# Reading the interface of a minibinder for a DUF3224 protein

The target, a DUF3224 domain-containing protein from Streptomyces: MNWSITRAAGVVALSLTASVLAATPGSAADSQILSHYYDPGTEIVPSTDIVCAPGGTAIHGSATFGTQPGDVWQGTTTYDYCLYPESTPGQYRYVGTETLTGSAEGCGSGSFTWIGRGSTAGGGTWRIVRRSGTGDLADARGSGTNTATTSPTLENYGHFRGVFAC

The starting design, a 66-residue minibinder: MIEKILLERLLRFNSKSDAFDYIDDFMDKFFEKYGDEGTEAEYELRLSKDENGTWYLYIRISKRIR

Predicted structure:
Amino acid sequence: MNWSITRAAGVVALSLTASVLAATPGSAADSQILSHYYDPGTEIVPSTDIVCAPGGTAIHGSATFGTQPGDVWQGTTTYDYCLYPESTPGQYRYVGTETLTGSAEGCGSGSFTWIGRGSTAGGGTWRIVRRSGTGDLADARGSGTNTATTSPTLENYGHFRGVFAC
Amino acid sequence: MIEKILLERLLRFNSKSDAFDYIDDFMDKFFEKYGDEGTEAEYELRLSKDENGTWYLYIRISKRIR
Repeated sequence: MNWSITRAAGVVALSLTASVLAATPGSAADSQILSHYYDPGTEIVPSTDIVCAPGGTAIHGSATFGTQPGDVWQGTTTYDYCLYPESTPGQYRYVGTETLTGSAEGCGSGSFTWIGRGSTAGGGTWRIVRRSGTGDLADARGSGTNTATTSPTLENYGHFRGVFAC
Repeated sequence: MIEKILLERLLRFNSKSDAFDYIDDFMDKFFEKYGDEGTEAEYELRLSKDENGTWYLYIRISKRIR
């Protein structure tokens, strides 16, 4: 019998007027759309690199980033995720890693890896693993959110938004 | 749609690196503590530099109730 403990969100902080500082044009690292991605879903295979908790399915696949003009991240990814069924059939909670190989505008070329978690029914969060980068992206740092839309044919697409620096 | 604000902070840093160090530590601790509820929250992160060279990090975490 698995003990599931759903913890209430533990911190409420309502004290700062952040809007005054967030509206400045020319801010160096405002939250912005960093890239759009597309995964046709046709090359997903079982992962051999990760072990999931009971009930999870380990998948390995790839996606294309930089599908729209003006995207900061451009290249291809490989990923390994654990998928756990949600109560709505066909929807999954995911957690895993994804490595982009390619380039980032203003930075150059190389690779970096992020930890991603969320739901196939809307998206989640991502955070670049510290010191995961290579090449011109060796010092890549970033964190944010992403959307995710999964089609009936298993296409998956969306965009990444947040803060990023090299 | 109704949102509950779980956390909202505006923080100052002397450097961009310090701000990212904070973000990394914060995200690790937040997900370690809240697990699956953290994946259902919405996160807004903004990082900016003012005219004096001071770095500001805005964090807002909220959860949709309906």

The site lies across the target's strands, where Val163, Phe164 and Ala165 offer nonpolar surface, Thr125, Ser143 and Thr145 offer hydroxyls, and several arginines add positive charge. The binder meets it mainly with its first helix and second strand.

Every structure and outcome here is computed; nothing comes from an assay. Each mutant is made from, and compared with, the running best, initially the starting design.

## L7M/L45E

Binder Leu7, in the first strand, has no stable target contact, while Leu45, in the second, rests against target Ser143. What do methionine and glutamate do here?

Prediction: The pair is computed to be unfavorable and is dropped. No reliable pose emerges; placing a charge at a packed position may be the cost.

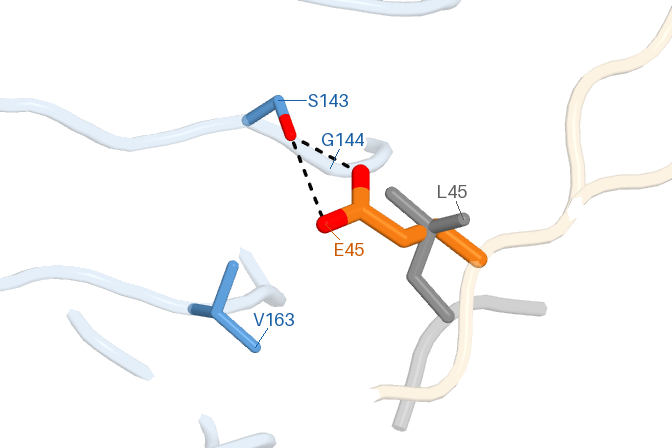
L45E beside target Ser143, Gly144 and Val163, with the old side chain gray, the new one orange and target residues blue. Each close-up shows one of several predicted models, with close polar atoms joined by dashes; the text counts only contacts that most of the models share.

## F31E/Y43L/S48K

Binder Phe31, in the helix, lies against target Arg117 and Thr125. In the second strand, Tyr43 touches target Thr125 and Thr145, and Ser48 grazes target Asp30. What follows when all three change?

Prediction: This mutant is computed to be strongly favorable and becomes the running best. Glu31 forms salt bridges with target Arg117 and Arg127 and a hydrogen bond to Thr125. Leu43 keeps target Thr145; Lys48 has no lasting partner. Charge complementarity plausibly helps, though no substitution is isolated.

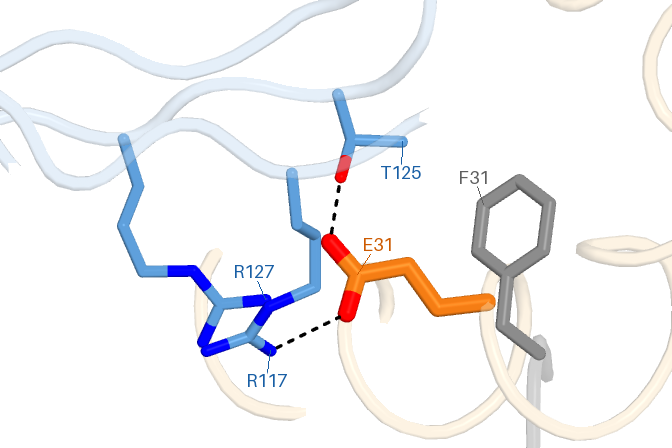
F31E with target Arg117, Thr125 and Arg127.

## S17K/F20M

On the binder's helix, Ser17 brushes target Arg141, and Phe20 covers target Arg141, Gly142, Val163, Phe164 and Ala165. How do lysine and methionine compare?

Prediction: The change is computed to be strongly unfavorable and is discarded. Met20 misses target Gly142 and Phe164, and binder Lys16 loses its hydrogen bonds to the target backbone at Asp139 and Cys166. A flexible chain may seat the helix less well than a flat ring.

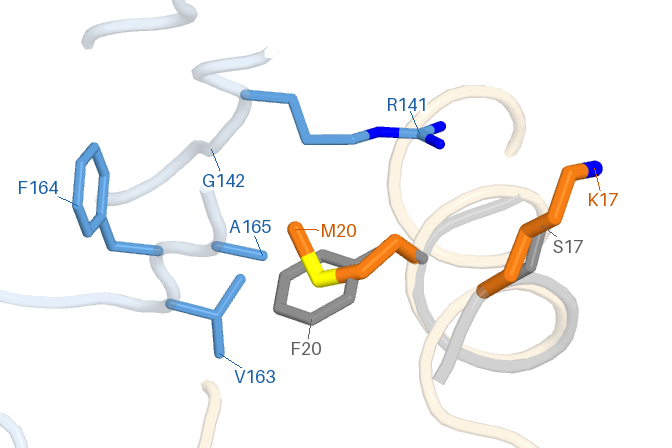
S17K/F20M with target Arg141, Gly142 and Val163 to Ala165.

## D28G/L43D/R46E

Binder Asp28, in the helix, pairs with target Arg127. In the second strand, Leu43 touches target Thr145, and Arg46 skims target Asp30, Gln32 and Val163. What does redistributing charge do?

Prediction: Computed to be strongly unfavorable, this mutant is dropped and has no dependable pose. Losing a salt bridge, loosening the helix and putting an acid near target Asp30 could all contribute.

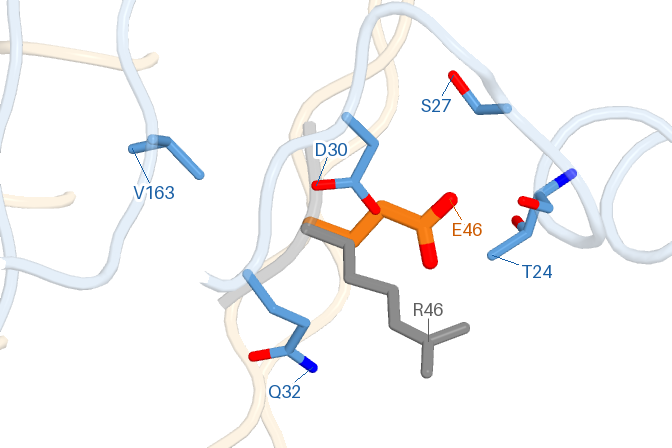
R46E, overlaid on the earlier pose, near target Asp30, Gln32 and Val163.

## I23V/E37N

Binder Ile23, in the helix, only just reaches target Ser143 and Val163; Glu37, in a binder loop, has no regular partner. Do two smaller side chains matter?

Prediction: Together they are computed to be favorable and are carried forward. Val23 settles against target Val163, Asn37 approaches target Ser119 and Gly122 to Gly124, and binder Asp36 regains a salt bridge the starting design makes with target Arg93. The smaller residues may permit a closer fit.

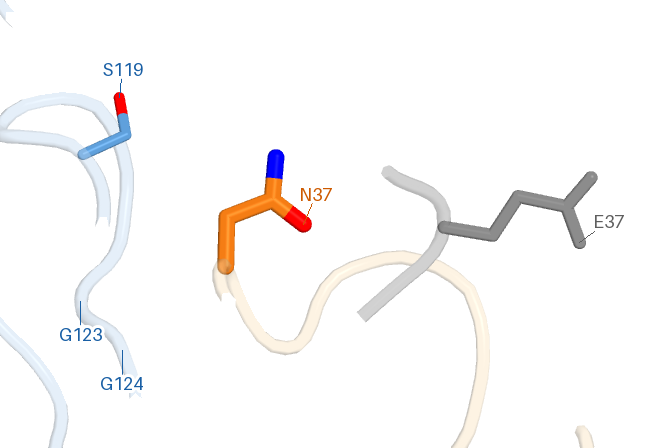
E37N near target Ser119, Gly123 and Gly124.

## F20M/G38E

Binder Phe20 occupies the patch around target Val163, while Gly38, in the binder's loop, makes no steady contact. What if methionine comes with a loop glutamate?

Prediction: The combination is computed to be strongly unfavorable, so the running best stands. Met20 misses target Gly142, Glu38 finds no partner, and binder Lys16 loses its hold on target Asp139 and Cys166. Removing the ring is the likelier cause.

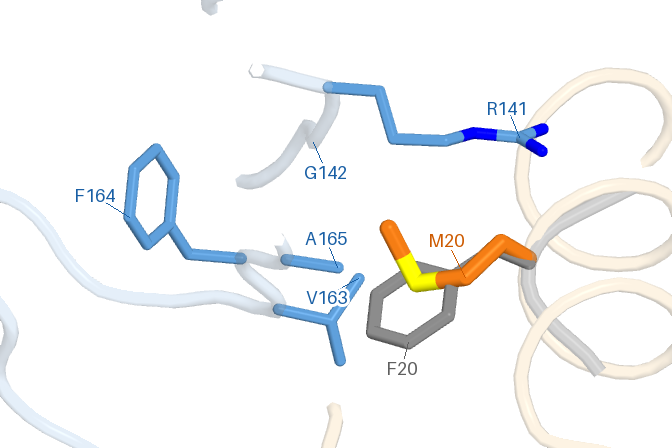
F20M against target Arg141, Gly142 and Val163 to Ala165.

## F20M/K63Q

Binder Phe20 sits on that same patch, and Lys63, in the third strand, has no stable target contact. How does this pairing fare?

Prediction: It is computed to be strongly unfavorable and is set aside. Gln63 makes no contact, Met20 misses target Gly142 and Phe164, and binder Lys16 loses the same bonds. The recurrence points toward F20M.

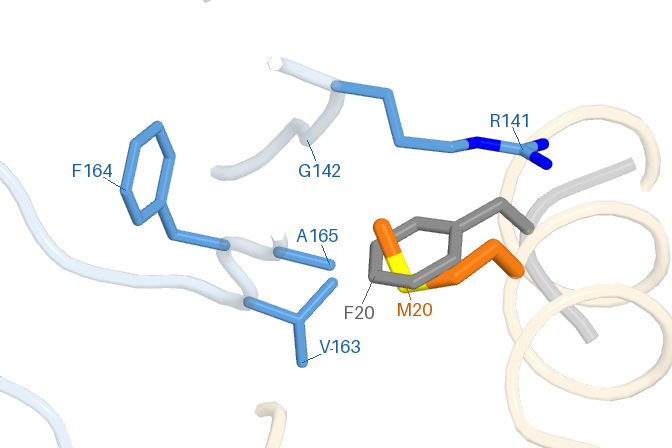
F20M beside target Arg141, Gly142 and Val163 to Ala165.

## K16L/E44K

Binder Lys16, in the helix, bonds to the target backbone at Asp139 and Cys166 and leans on Arg141 and Ala165. Binder Glu44, in the second strand, touches target Asp30. What comes of removing one lysine and adding another?

Prediction: The trade is computed to be unfavorable and is not kept. Lys44 gains a salt bridge with target Asp30, but Leu16 retains only target Ala165. The lost hydrogen bonds probably outweigh the gain.

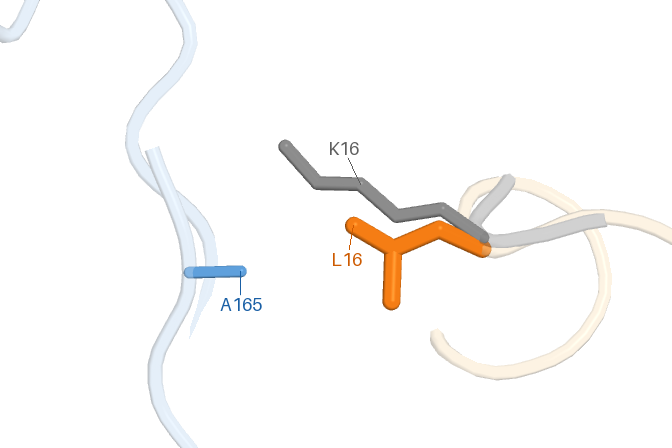
K16L next to target Ala165.

## L6V/G38E

Neither binder Leu6, in the first strand, nor loop residue Gly38 steadily touches the target. What do valine and glutamate bring?

Prediction: The mutant is computed to be favorable and takes over as the running best. Glu38 hydrogen-bonds to target Thr145 and forms a salt bridge with target Arg161, which also gains a hydrogen bond from the backbone of binder Leu43. Val6 makes no contact, so the glutamate seems the likelier contributor, though it is never tested alone.

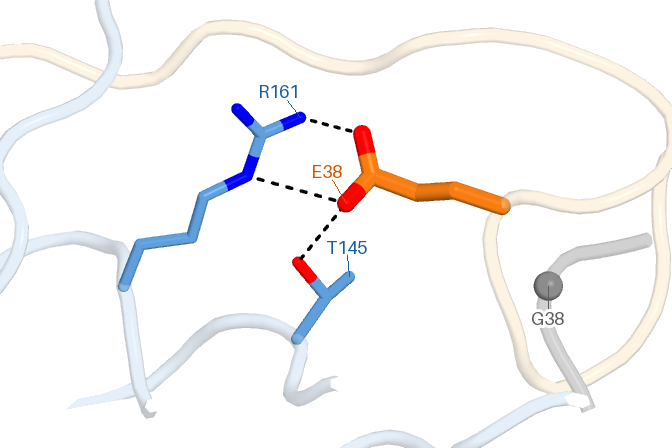
G38E with target Thr145 and Arg161.

## F20Y/D21N

Binder Phe20 covers the target's Val163 patch, and its helix neighbor Asp21 pairs with target Arg130 and Arg141. What happens with an added hydroxyl and a neutral amide?

Prediction: The result is computed to be strongly unfavorable and is rejected. No trustworthy pose is found. The hydroxyl may fit the patch poorly, and asparagine cannot form salt bridges.

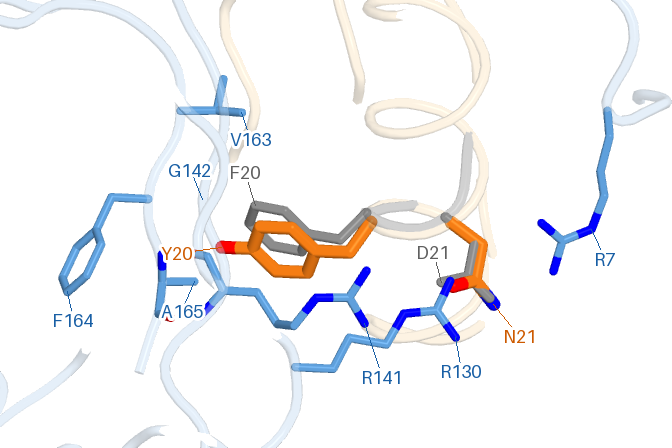
F20Y/D21N, overlaid on the earlier pose, near target Arg130, Arg141 and Val163.

## D18Y/D21K

In the binder's helix, Asp18 has no fixed partner, whereas Asp21 engages target Arg130 and Arg141. What if both acids are replaced?

Prediction: This is computed to be strongly unfavorable and is dropped. Neither new residue holds the target, and binder Lys16 loses contacts. Repulsion between Lys21 and the target's arginines is a reasonable explanation.

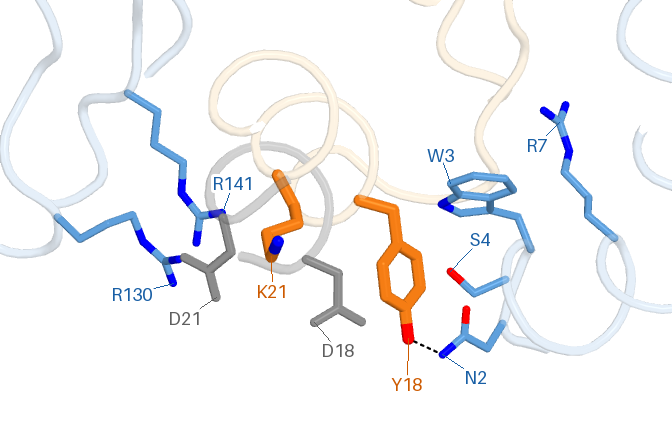
D18Y/D21K with target Trp3, Arg7, Arg130 and Arg141.

## E42Q/L43F

In the binder's second strand, Glu42 lacks a steady contact, and Leu43 bonds through its backbone to target Arg161. How do an amide and a ring fare?

Prediction: They are computed to be strongly unfavorable and are left behind. Phe43 presses on target Thr125, Gly144 and Thr145, but the backbone bond disappears and binder Asp24, Glu31 and Asp36 lose contacts. The ring may push the binder out of position.

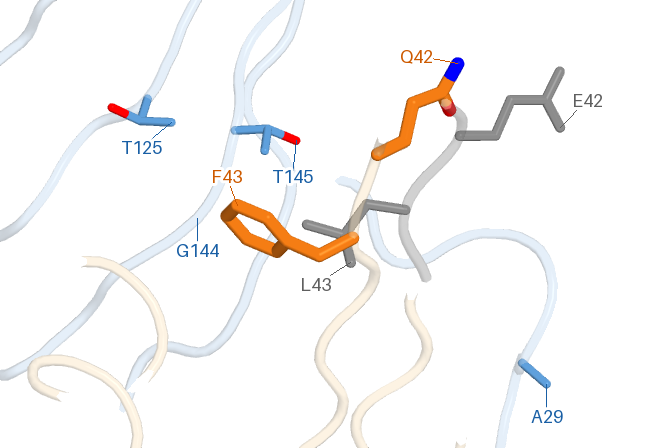
E42Q/L43F with target Thr125, Gly144 and Thr145.

## R9E/D36K

Binder Arg9, in the first strand, has no stable contact. Loop residue Asp36 pairs with target Arg93, touches Arg117 and shares a backbone hydrogen bond with Thr125. What does reversing both charges do?

Prediction: The reversal is computed to be unfavorable and is discarded. Lys36 sits near target Arg93, and binder Asn37 loses target Gly122 and Gly123, suggesting that repulsion displaces the loop.

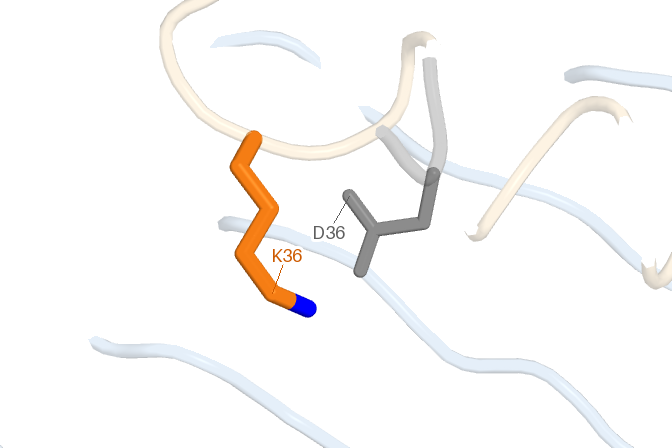
D36K, with no target residue close enough to be drawn.

## L10Y/L11F

In the binder's first strand, Leu10 touches target Leu21, while Leu11 has no lasting contact. Do aromatic residues change anything?

Prediction: The pair is computed to be roughly neutral, and the running best stays. Neither ring steadily meets the target, so the contact between the leucines appears to matter little.

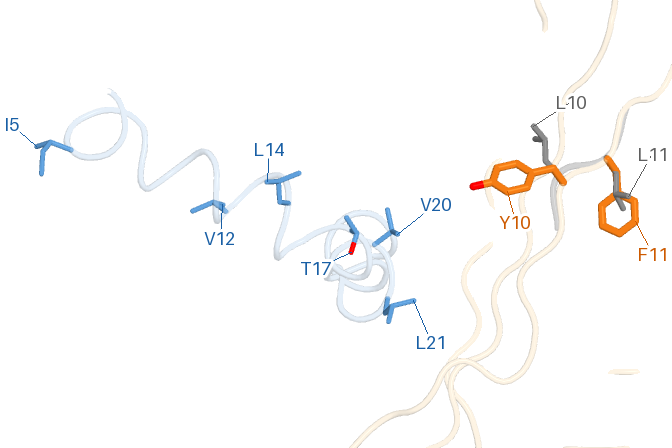
L10Y/L11F near target Val12, Val20 and Leu21.

## F20M/L43V

Binder Phe20 lies on the target's Val163 patch, and the backbone of Leu43 bonds to target Arg161. What do methionine and valine do together?

Prediction: The mutant is computed to be strongly unfavorable and is not retained. Met20 again misses target Gly142, while Val43 loses the backbone bond and only grazes target Thr125 and Thr145. Either substitution could contribute.

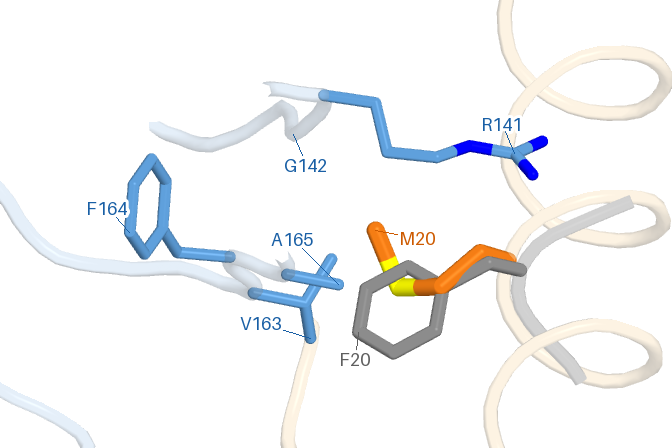
F20M with target Arg141, Gly142 and Val163 to Ala165.

## E8F/R12Q/F20Y

Binder Glu8 and Arg12, in the first strand, have no steady contacts; Phe20 covers the target's Val163 patch. How does this trio fare with binder Asp21 intact?

Prediction: It is computed to be strongly unfavorable and is dropped. Without a reliable pose, contacts cannot explain the result, but F20Y is common to both mutants that add a hydroxyl to this ring and is the main suspect.

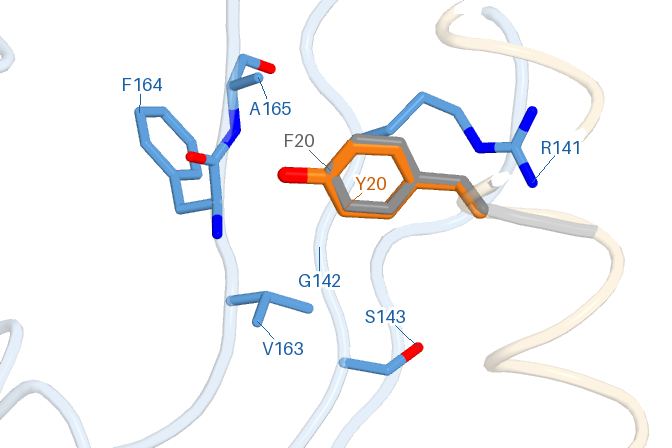
F20Y, overlaid on the earlier pose, near target Arg141, Gly142 and Val163 to Ala165.

## What this target wants

The overall best carries L6V/I23V/F31E/E37N/G38E/Y43L/S48K, a set computed to be strongly favorable against the start, with a confidently predicted interface.

Its sequence: MIEKIVLERLLRFNSKSDAFDYVDDFMDKFEEKYGDNETEAELELRLKKDENGTWYLYIRISKRIR

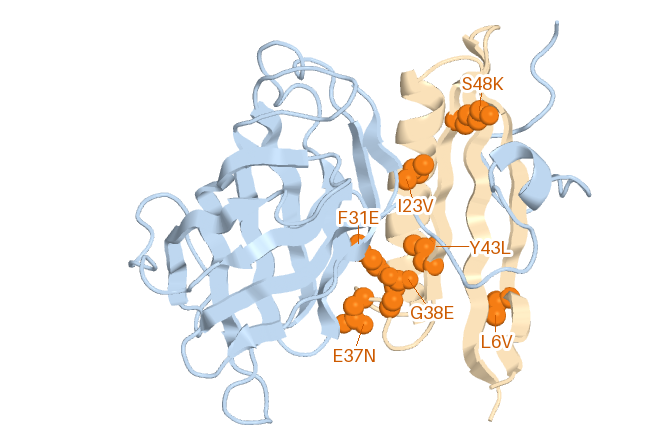
The final complex, with the target pale blue, the binder pale orange and side chains that differ from the start as orange spheres.

The predictions favor phenylalanine at binder position 20, spread over target Arg141, Gly142 and Val163 to Ala165, with binder Lys16 bonding to the target backbone nearby. They also favor acids facing the arginines: binder Asp21, Asp24 and Asp28 toward target Arg127, Arg130 and Arg141, and binder Asp36 and Glu38 toward target Arg93 and Arg161. Binder Glu31 ends up hydrogen-bonded to target Thr125, while binder Val23, Asn37 and Leu43 complete the fit.

Because substitutions always come in groups, individual preferences remain inferences. Within that limit, the predictions argue against methionine or tyrosine at binder position 20, lysine at 21 or 36, leucine at 16, and aspartate, phenylalanine or valine at 43.